The starting design was an antibody Fv modelled against ClpS, the bacterial adapter protein of the ATP-dependent Clp protease. Its heavy chain lay along a target loop and reached the neighbouring helices through CDR-H3, while its light chain rested on those helices. All structures and effects described here were predicted by computation, and none was tested experimentally.

Target: MVAKGSDFETEIKEEIIVAEPRRFKVILLNDDYSTMDFVVEVLMVIFNKNFDEALGVMLKVHNEGRGVCGIYPYDVAETKVSQVKKKAEESGFPLRAILEEC

Starting design: VH: EVQLVESGGGLVQPGGSLRLSCAASGFAFSGVEMNWVRQAPGKGLEWVGQIQTKAHSYTTHYAESVKGRFTISRDDSKNSLYLQMNSLKTEDTAVYYCARFPKSISGGSAYWGQGTTVTVSS VL: DIVMTQTPLSLSVTPGQPASISCKSSQSVQNRIGFTFLNWVLQKPGQSPQRLIYEVSKRDSGVPDRFSGSGSGTDFTLKISRVEAEDVGVYYCMQNLELPTFGQGTKLEIK

Backbone model:
Amino acid sequence: MVAKGSDFETEIKEEIIVAEPRRFKVILLNDDYSTMDFVVEVLMVIFNKNFDEALGVMLKVHNEGRGVCGIYPYDVAETKVSQVKKKAEESGFPLRAILEEC
Amino acid sequence: EVQLVESGGGLVQPGGSLRLSCAASGFAFSGVEMNWVRQAPGKGLEWVGQIQTKAHSYTTHYAESVKGRFTISRDDSKNSLYLQMNSLKTEDTAVYYCARFPKSISGGSAYWGQGTTVTVSS
Amino acid sequence: DIVMTQTPLSLSVTPGQPASISCKSSQSVQNRIGFTFLNWVLQKPGQSPQRLIYEVSKRDSGVPDRFSGSGSGTDFTLKISRVEAEDVGVYYCMQNLELPTFGQGTKLEIK
Repeated sequence: MVAKGSDFETEIKEEIIVAEPRRFKVILLNDDYSTMDFVVEVLMVIFNKNFDEALGVMLKVHNEGRGVCGIYPYDVAETKVSQVKKKAEESGFPLRAILEEC
Repeated sequence: EVQLVESGGGLVQPGGSLRLSCAASGFAFSGVEMNWVRQAPGKGLEWVGQIQTKAHSYTTHYAESVKGRFTISRDDSKNSLYLQMNSLKTEDTAVYYCARFPKSISGGSAYWGQGTTVTVSS
Repeated sequence: DIVMTQTPLSLSVTPGQPASISCKSSQSVQNRIGFTFLNWVLQKPGQSPQRLIYEVSKRDSGVPDRFSGSGSGTDFTLKISRVEAEDVGVYYCMQNLELPTFGQGTKLEIK
């Protein structure tokens, strides 16, 4: 047995890599039944848009078939999608949102 | 394919009653407001009335010329729209259409039925 | 009620020539969001009405590009750049901002 002077502290190099959280777009989809007023309400209440911002997103849904409501970490984005579904069901509309990774 | 098919038209004497039906298929009937529109012989289109969805408590509205005499109803389980016409007058003689006039975010699609003819005559 | 007034009430047009129909509303047909609920409807002989134009200028599916709508405020126009035989019928402007109302109709004939 040899007492190991070589066992005394050596530099242990540990690199910590911090990855940014994955981010998801919440995207509102066009449909033939939901009213423009309801879509603006959803954008203001659920996505915290002011009227001008909500109008801008609503116009993209109207003209392009879809509009980005916000970008969030997965858990928040999923919650937003669920909130859209619930509010639409309560109001009798089929309005939907989906997730899309950035 | 979307279809709106009206039925129940016919000949009736002034003061009489008639019930029109509109059978809908090919779209989410329960999710849209529905309208009745009429066209007297040789004349233009005249809106008669509207019924809203269950979400808006099936609220109805009527043209002044038919208020108190006509009643609109719907049965969403049968995809059917109805017009009950009472105290009929000769000026109610027309082709009656059921129709959807969209206000949805997509701009929606307008639908018209083929019409059913009502003749009010002695 | 919003009154819709069309001019002319009748047109007779040589095939290949343009046609223009005016519609005036008694008040704005624009909602608080800025959308204008002005439509053009065609009824061909012996047929049910059909929508041609919505939101002032947007053509419905299958409507030829010789049809164009324009206007703002309370003044609206439907134009047909080159009239064809299949274009005969009665044209109505119609608003559905509020409870729907129709213009009187403009009968288009081929001379």

With each chain numbered sequentially, heavy Ile105 sat among target Ser34, Val39, Met58, Val61 and His62. On either side, heavy Ser104 and Ser106 hydrogen-bonded to the loop around target Asp32. Light Ile33 and Phe35 covered target Met36, and light Arg32 formed a salt bridge with target Asp37.

The first round put glutamine in place of heavy Ser106: predicted binding deteriorated versus the baseline, meaning the best design so far. The serine had hydrogen-bonded to target Asn30, Asp31 and Asp32. The variant could not be placed reliably, so a poor fit for the longer side chain was only an inference.

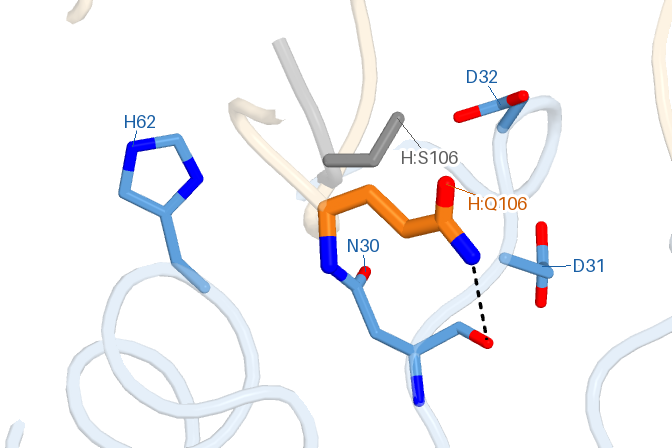
Glutamine (orange) in place of heavy Ser106 (gray), with target Asn30, Asp31, Asp32 and His62 in blue. Dashes in these pictures mark polar contacts in a single prediction; some don't hold up in repeat predictions, and the text doesn't count them.

The outcome of valine in place of heavy Gly107 was a predicted loss of binding. This CDR-H3 glycine had only grazed target His62. No dependable structure emerged with valine, though a branched residue may have restricted a loop that needed glycine's small size or flexibility.

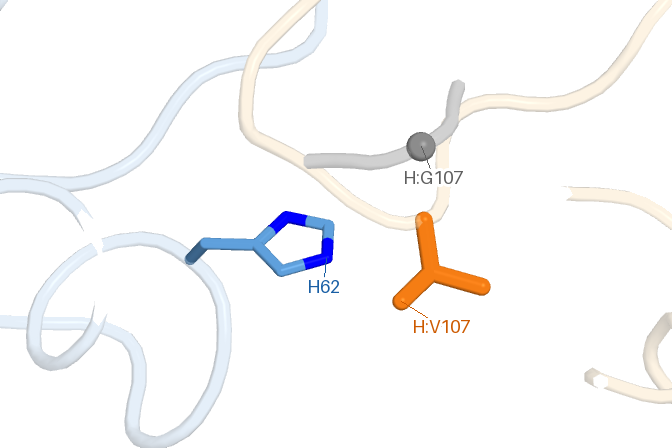
Valine in place of heavy Gly107, with target His62.

For the variant with tryptophan in place of heavy Phe27, predicted affinity stayed level. Either ring at this CDR-H1 position merely brushed target Tyr33. Heavy Arg100 gained contact with that tyrosine without evident benefit, and phenylalanine was kept.

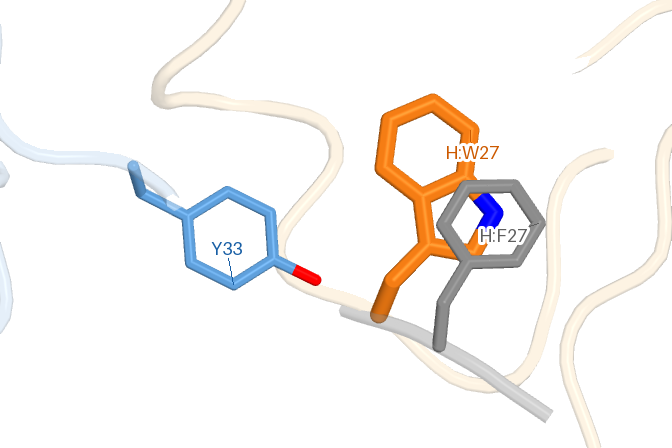
Tryptophan in place of heavy Phe27, with target Tyr33.

With valine in place of heavy Ala28, modelled binding was about the same as for the baseline. Both residues leaned on target Tyr33 and hydrogen-bonded to it through their backbone, an interaction that needs no particular side chain. Alanine stayed.

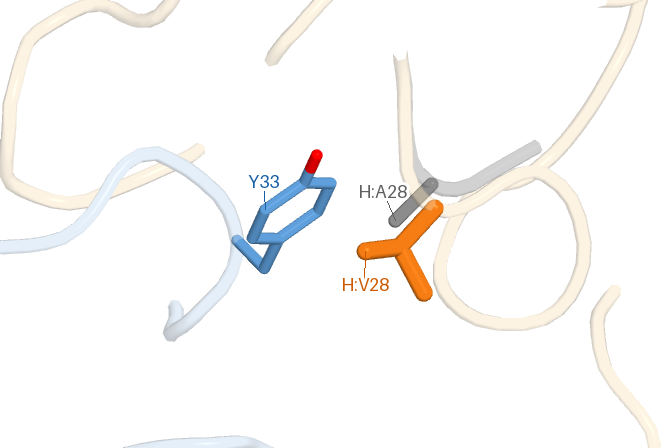
Valine in place of heavy Ala28, with target Tyr33.

Next came arginine in place of light Glu55: computed binding deteriorated. The CDR-L2 glutamate had hydrogen-bonded to target His62. Replacing an acceptor with a longer, positively charged donor plausibly spoiled that pairing, but the variant's placement was too uncertain to tell.

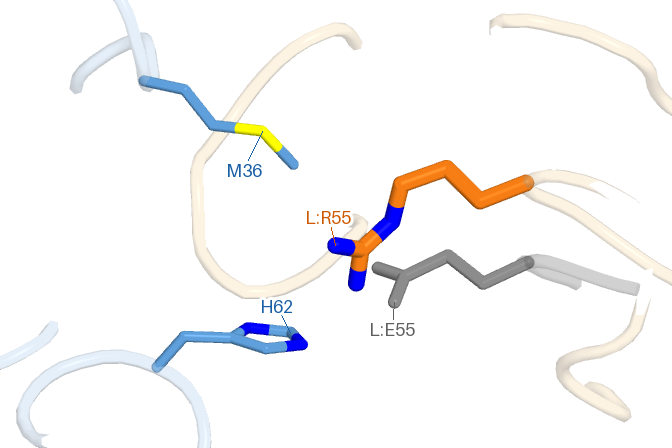
Arginine in place of light Glu55, with target Met36 and His62.

The outcome of alanine in place of heavy Val32, together with isoleucine in place of light Phe35, was a predicted gain in binding. Alanine largely withdrew from target Tyr33, while isoleucine kept target Met36 but gave up the ring's contacts with Met58, Leu59 and His62. Elsewhere, heavy Arg100 met target Tyr33, heavy Ile105 met target Asp31, and light Ile33 traded target Asp37 for Met58. Smaller side chains may have let their neighbours settle better, although neither substitution could be credited alone. Both entered the baseline.

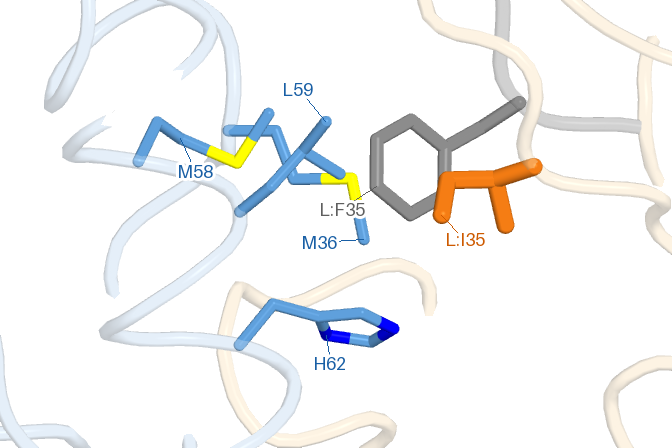
Isoleucine in place of light Phe35, with target Met36, Met58, Leu59 and His62.

For the variant with lysine in place of heavy Gly31, predicted affinity rose. Glycine had scarcely reached target Tyr33, whereas lysine lay against it. The long hydrocarbon stem of lysine can cover an aromatic ring, which probably helped CDR-H1 here. The substitution was carried forward.

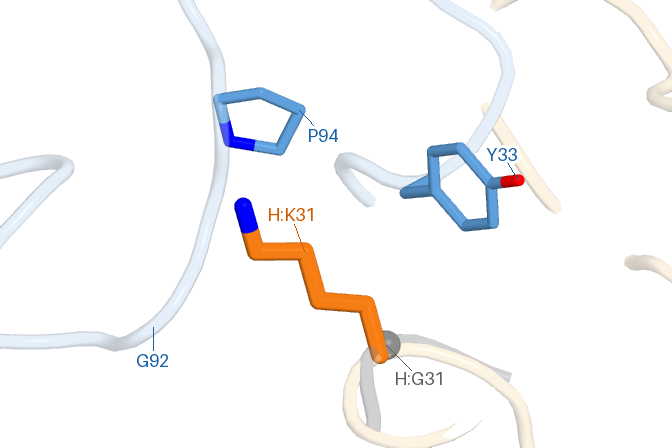
Lysine in place of heavy Gly31, with target Tyr33, Gly92 and Pro94.

With tyrosine in place of light Ile33, modelled binding was far stronger than for the baseline. Isoleucine had touched target Met36, Leu55 and Met58. Tyrosine kept these, extended to Asp37, Val40 and Phe51, and hydrogen-bonded to Asp37, although heavy Ile105 lost contact with target Met36. A ring with a polar tip seemed well matched to this hydrophobic helical patch with an acidic edge. This design became the baseline.

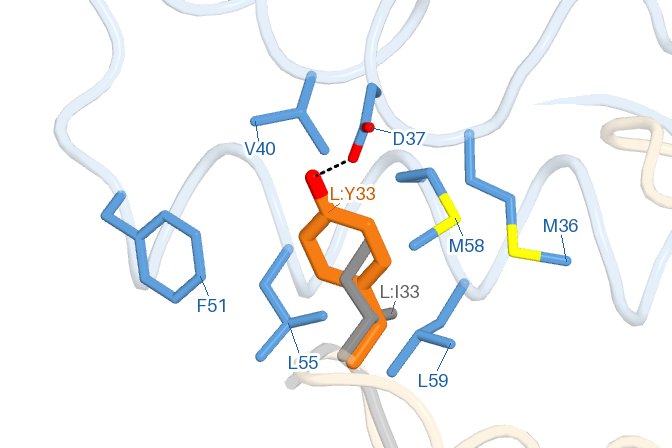
Tyrosine in place of light Ile33, with target Met36, Asp37, Val40, Phe51, Leu55 and Met58.

The following round put glycine in place of light Tyr33: predicted binding deteriorated sharply. The ring's packing and hydrogen bond vanished, leaving faint contact with target Leu55 and Leu59, and light Arg32 lost its salt bridge. Nearby residues picked up contacts, apparently too little to make up for the uncovered patch.

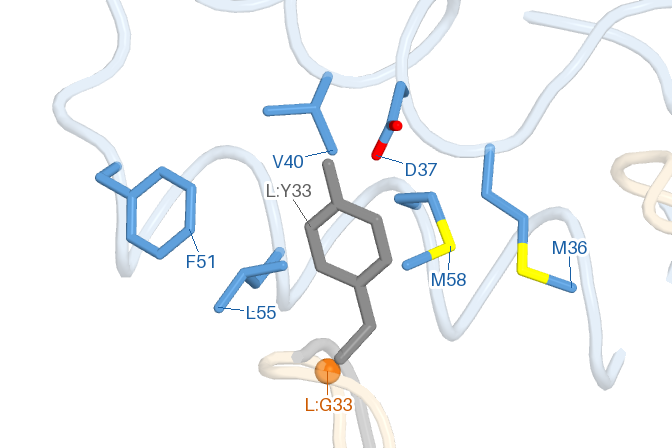
Glycine in place of light Tyr33, with target Met36, Asp37, Val40, Phe51, Leu55 and Met58.

The outcome of asparagine in place of heavy Ser104, together with tryptophan in place of light Tyr33, was a predicted loss of binding. Asparagine kept serine's contacts and added a hydrogen bond to the backbone of target Asp31. Tryptophan preserved the bond to target Asp37 and most of the packing, but lost Met36. These modest differences did not reveal which substitution was responsible, and neither was kept.

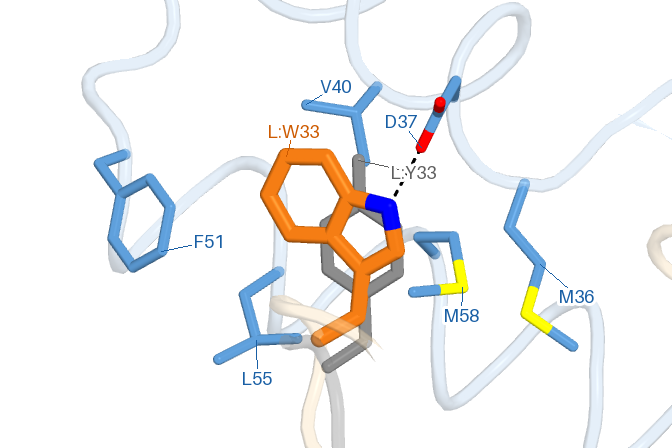
Tryptophan in place of light Tyr33, with target Met36, Asp37, Val40, Phe51, Leu55 and Met58.

For the variant with histidine in place of heavy Ile105, computed affinity fell steeply. Histidine gained hydrogen bonds to target Asn30 and Asp31 but no longer packed against Met58, Val61 or His62. Heavy Ser106 also lost its backbone pairing with target Asp31. New polar bonds appeared to be a poor exchange for an aliphatic side chain seated against the helix.

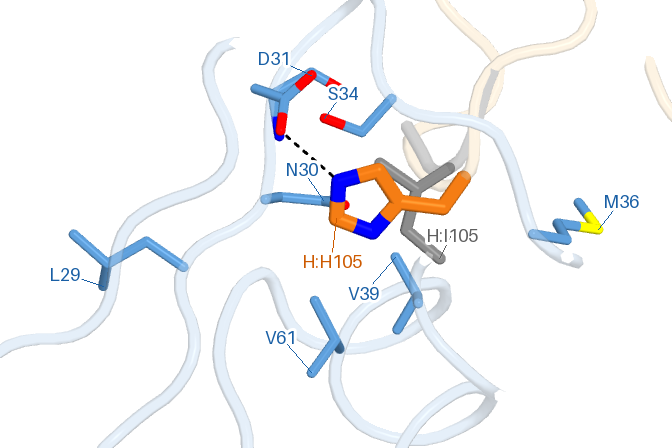
Histidine in place of heavy Ile105, with target Asn30, Asp31, Ser34, Met36, Val39 and Val61.

With asparagine in place of heavy Ser106, predicted binding was about the same as for the baseline. The bonds to target Asn30 and Asp31 survived, while the one to Asp32 gave way to packing. That packing and a new salt bridge from heavy Arg100 to target Asp32 may have offset the loss. Serine was retained.

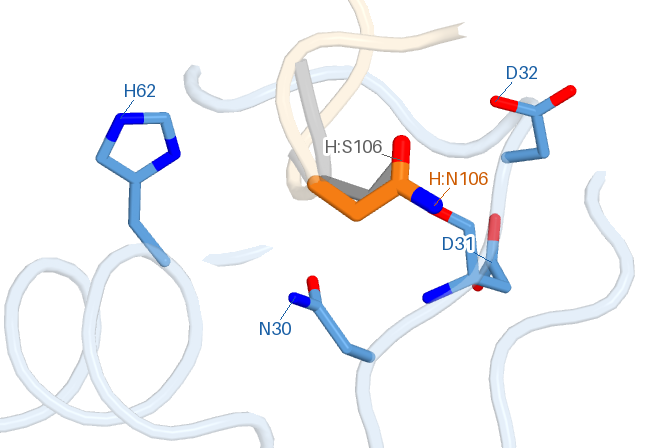
Asparagine in place of heavy Ser106, with target Asn30, Asp31, Asp32 and His62.

Then came tyrosine in place of light Ile35: modelled binding deteriorated. The ring kept target Met36 and Leu59 and added His62, but heavy Ile105 lost contact with target Asp31 and Val61. Bulk at this CDR-L1 position may have unsettled CDR-H3, a reading consistent with the earlier round that removed phenylalanine here.

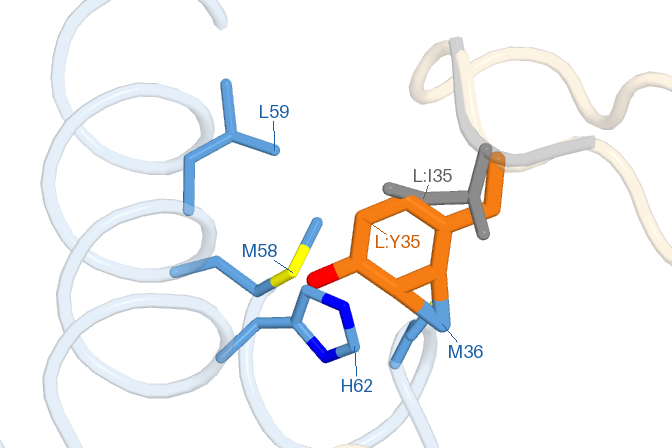
Tyrosine in place of light Ile35, with target Met36, Met58, Leu59 and His62.

The outcome of asparagine in place of heavy Ser109 was no real change in predicted binding. Serine had made no consistent target contact, and asparagine only skimmed target Asp32. This part of CDR-H3 seemed too peripheral to matter much, and the baseline stood.

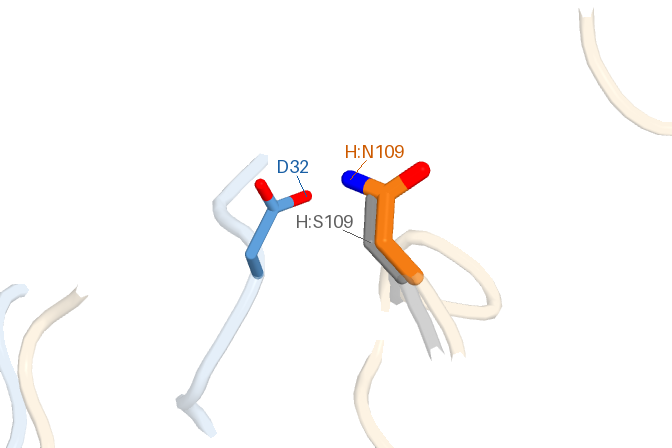
Asparagine in place of heavy Ser109, with target Asp32.

For the variant with tyrosine in place of heavy Lys31, expected affinity stayed level. In the baseline, lysine touched target Tyr33 and Pro94 and hydrogen-bonded to the backbone of Gly92. Tyrosine exchanged that bond for added packing against target Gly92 and Phe93, suggesting that reach mattered more than charge. Lysine remained.

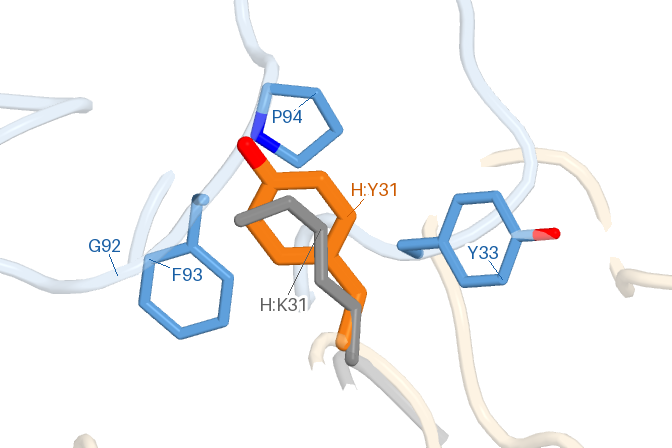
Tyrosine in place of heavy Lys31, with target Tyr33, Gly92, Phe93 and Pro94.

With glycine in place of heavy Ser109 and phenylalanine in place of light Arg32, computed binding was about the same as for the baseline. Glycine hardly met target Asp32. Phenylalanine gave up the salt bridge to target Asp37 and rested against Phe51, possibly an even trade, though the paired substitutions could not be separated. Neither was adopted.

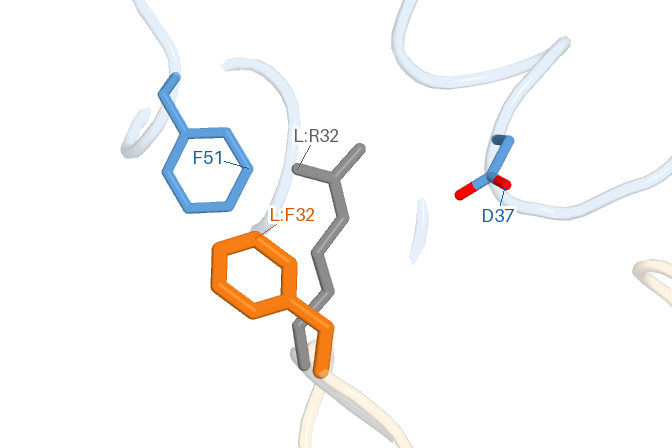
Phenylalanine in place of light Arg32, with target Asp37 and Phe51.

Another round put serine in place of heavy Lys31 and tyrosine in place of heavy Ser106: predicted binding deteriorated sharply. The new serine kept target Tyr33 but lost Gly92 and Pro94. The tyrosine kept the bonds made by its backbone, but lost the side-chain bonds to target Asp31 and Asp32. Light Lys58 also lost its bond to target His62. Shorter reach and crowding at the loop could both have contributed.

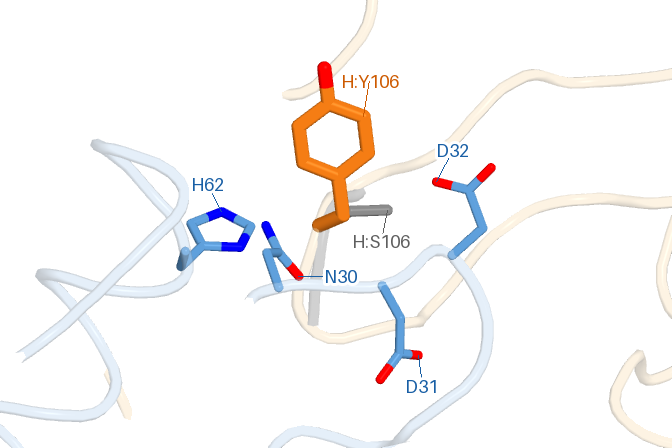
Tyrosine in place of heavy Ser106, with target Asn30, Asp31, Asp32 and His62.

The best design overall carried heavy Lys31, heavy Ala32, light Tyr33 and light Ile35. It was predicted to bind far better than the start, with a confidently modelled interface.

Final design: VH: EVQLVESGGGLVQPGGSLRLSCAASGFAFSKAEMNWVRQAPGKGLEWVGQIQTKAHSYTTHYAESVKGRFTISRDDSKNSLYLQMNSLKTEDTAVYYCARFPKSISGGSAYWGQGTTVTVSS VL: DIVMTQTPLSLSVTPGQPASISCKSSQSVQNRYGITFLNWVLQKPGQSPQRLIYEVSKRDSGVPDRFSGSGSGTDFTLKISRVEAEDVGVYYCMQNLELPTFGQGTKLEIK

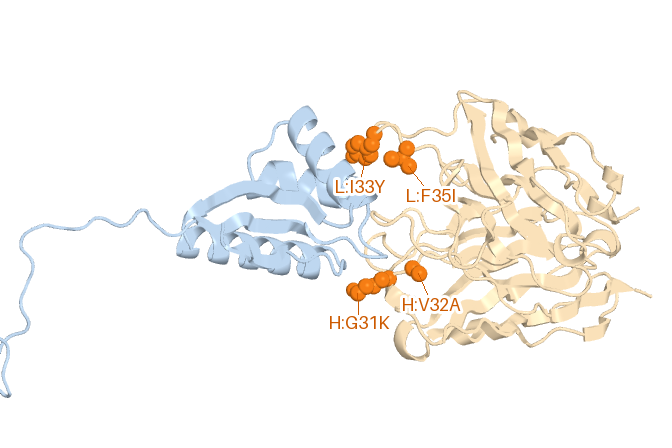
The final complex, with the target in pale blue, the binder in pale orange and the side chains that differ from the start as orange spheres.

Against ClpS, the predictions favored hydrophobic anchors on the helices and compact polar residues along the acidic loop. Tyrosine suited light position 33, covering the patch around target Met36 and Phe51 while bonding to Asp37, and isoleucine suited heavy position 105, against target Met58 and Val61. Around these anchors, they favored serine or asparagine at heavy 106, a long side chain such as lysine or tyrosine at heavy 31, and glutamate at light 55 facing target His62. Heavy positions 27, 28 and 109 were indifferent to the substitutions tried. The predictions argued against stripping the ring from light 33, making heavy 105 polar, reversing the charge at light 55, or placing bulky residues at heavy 106, heavy 107 or light 35.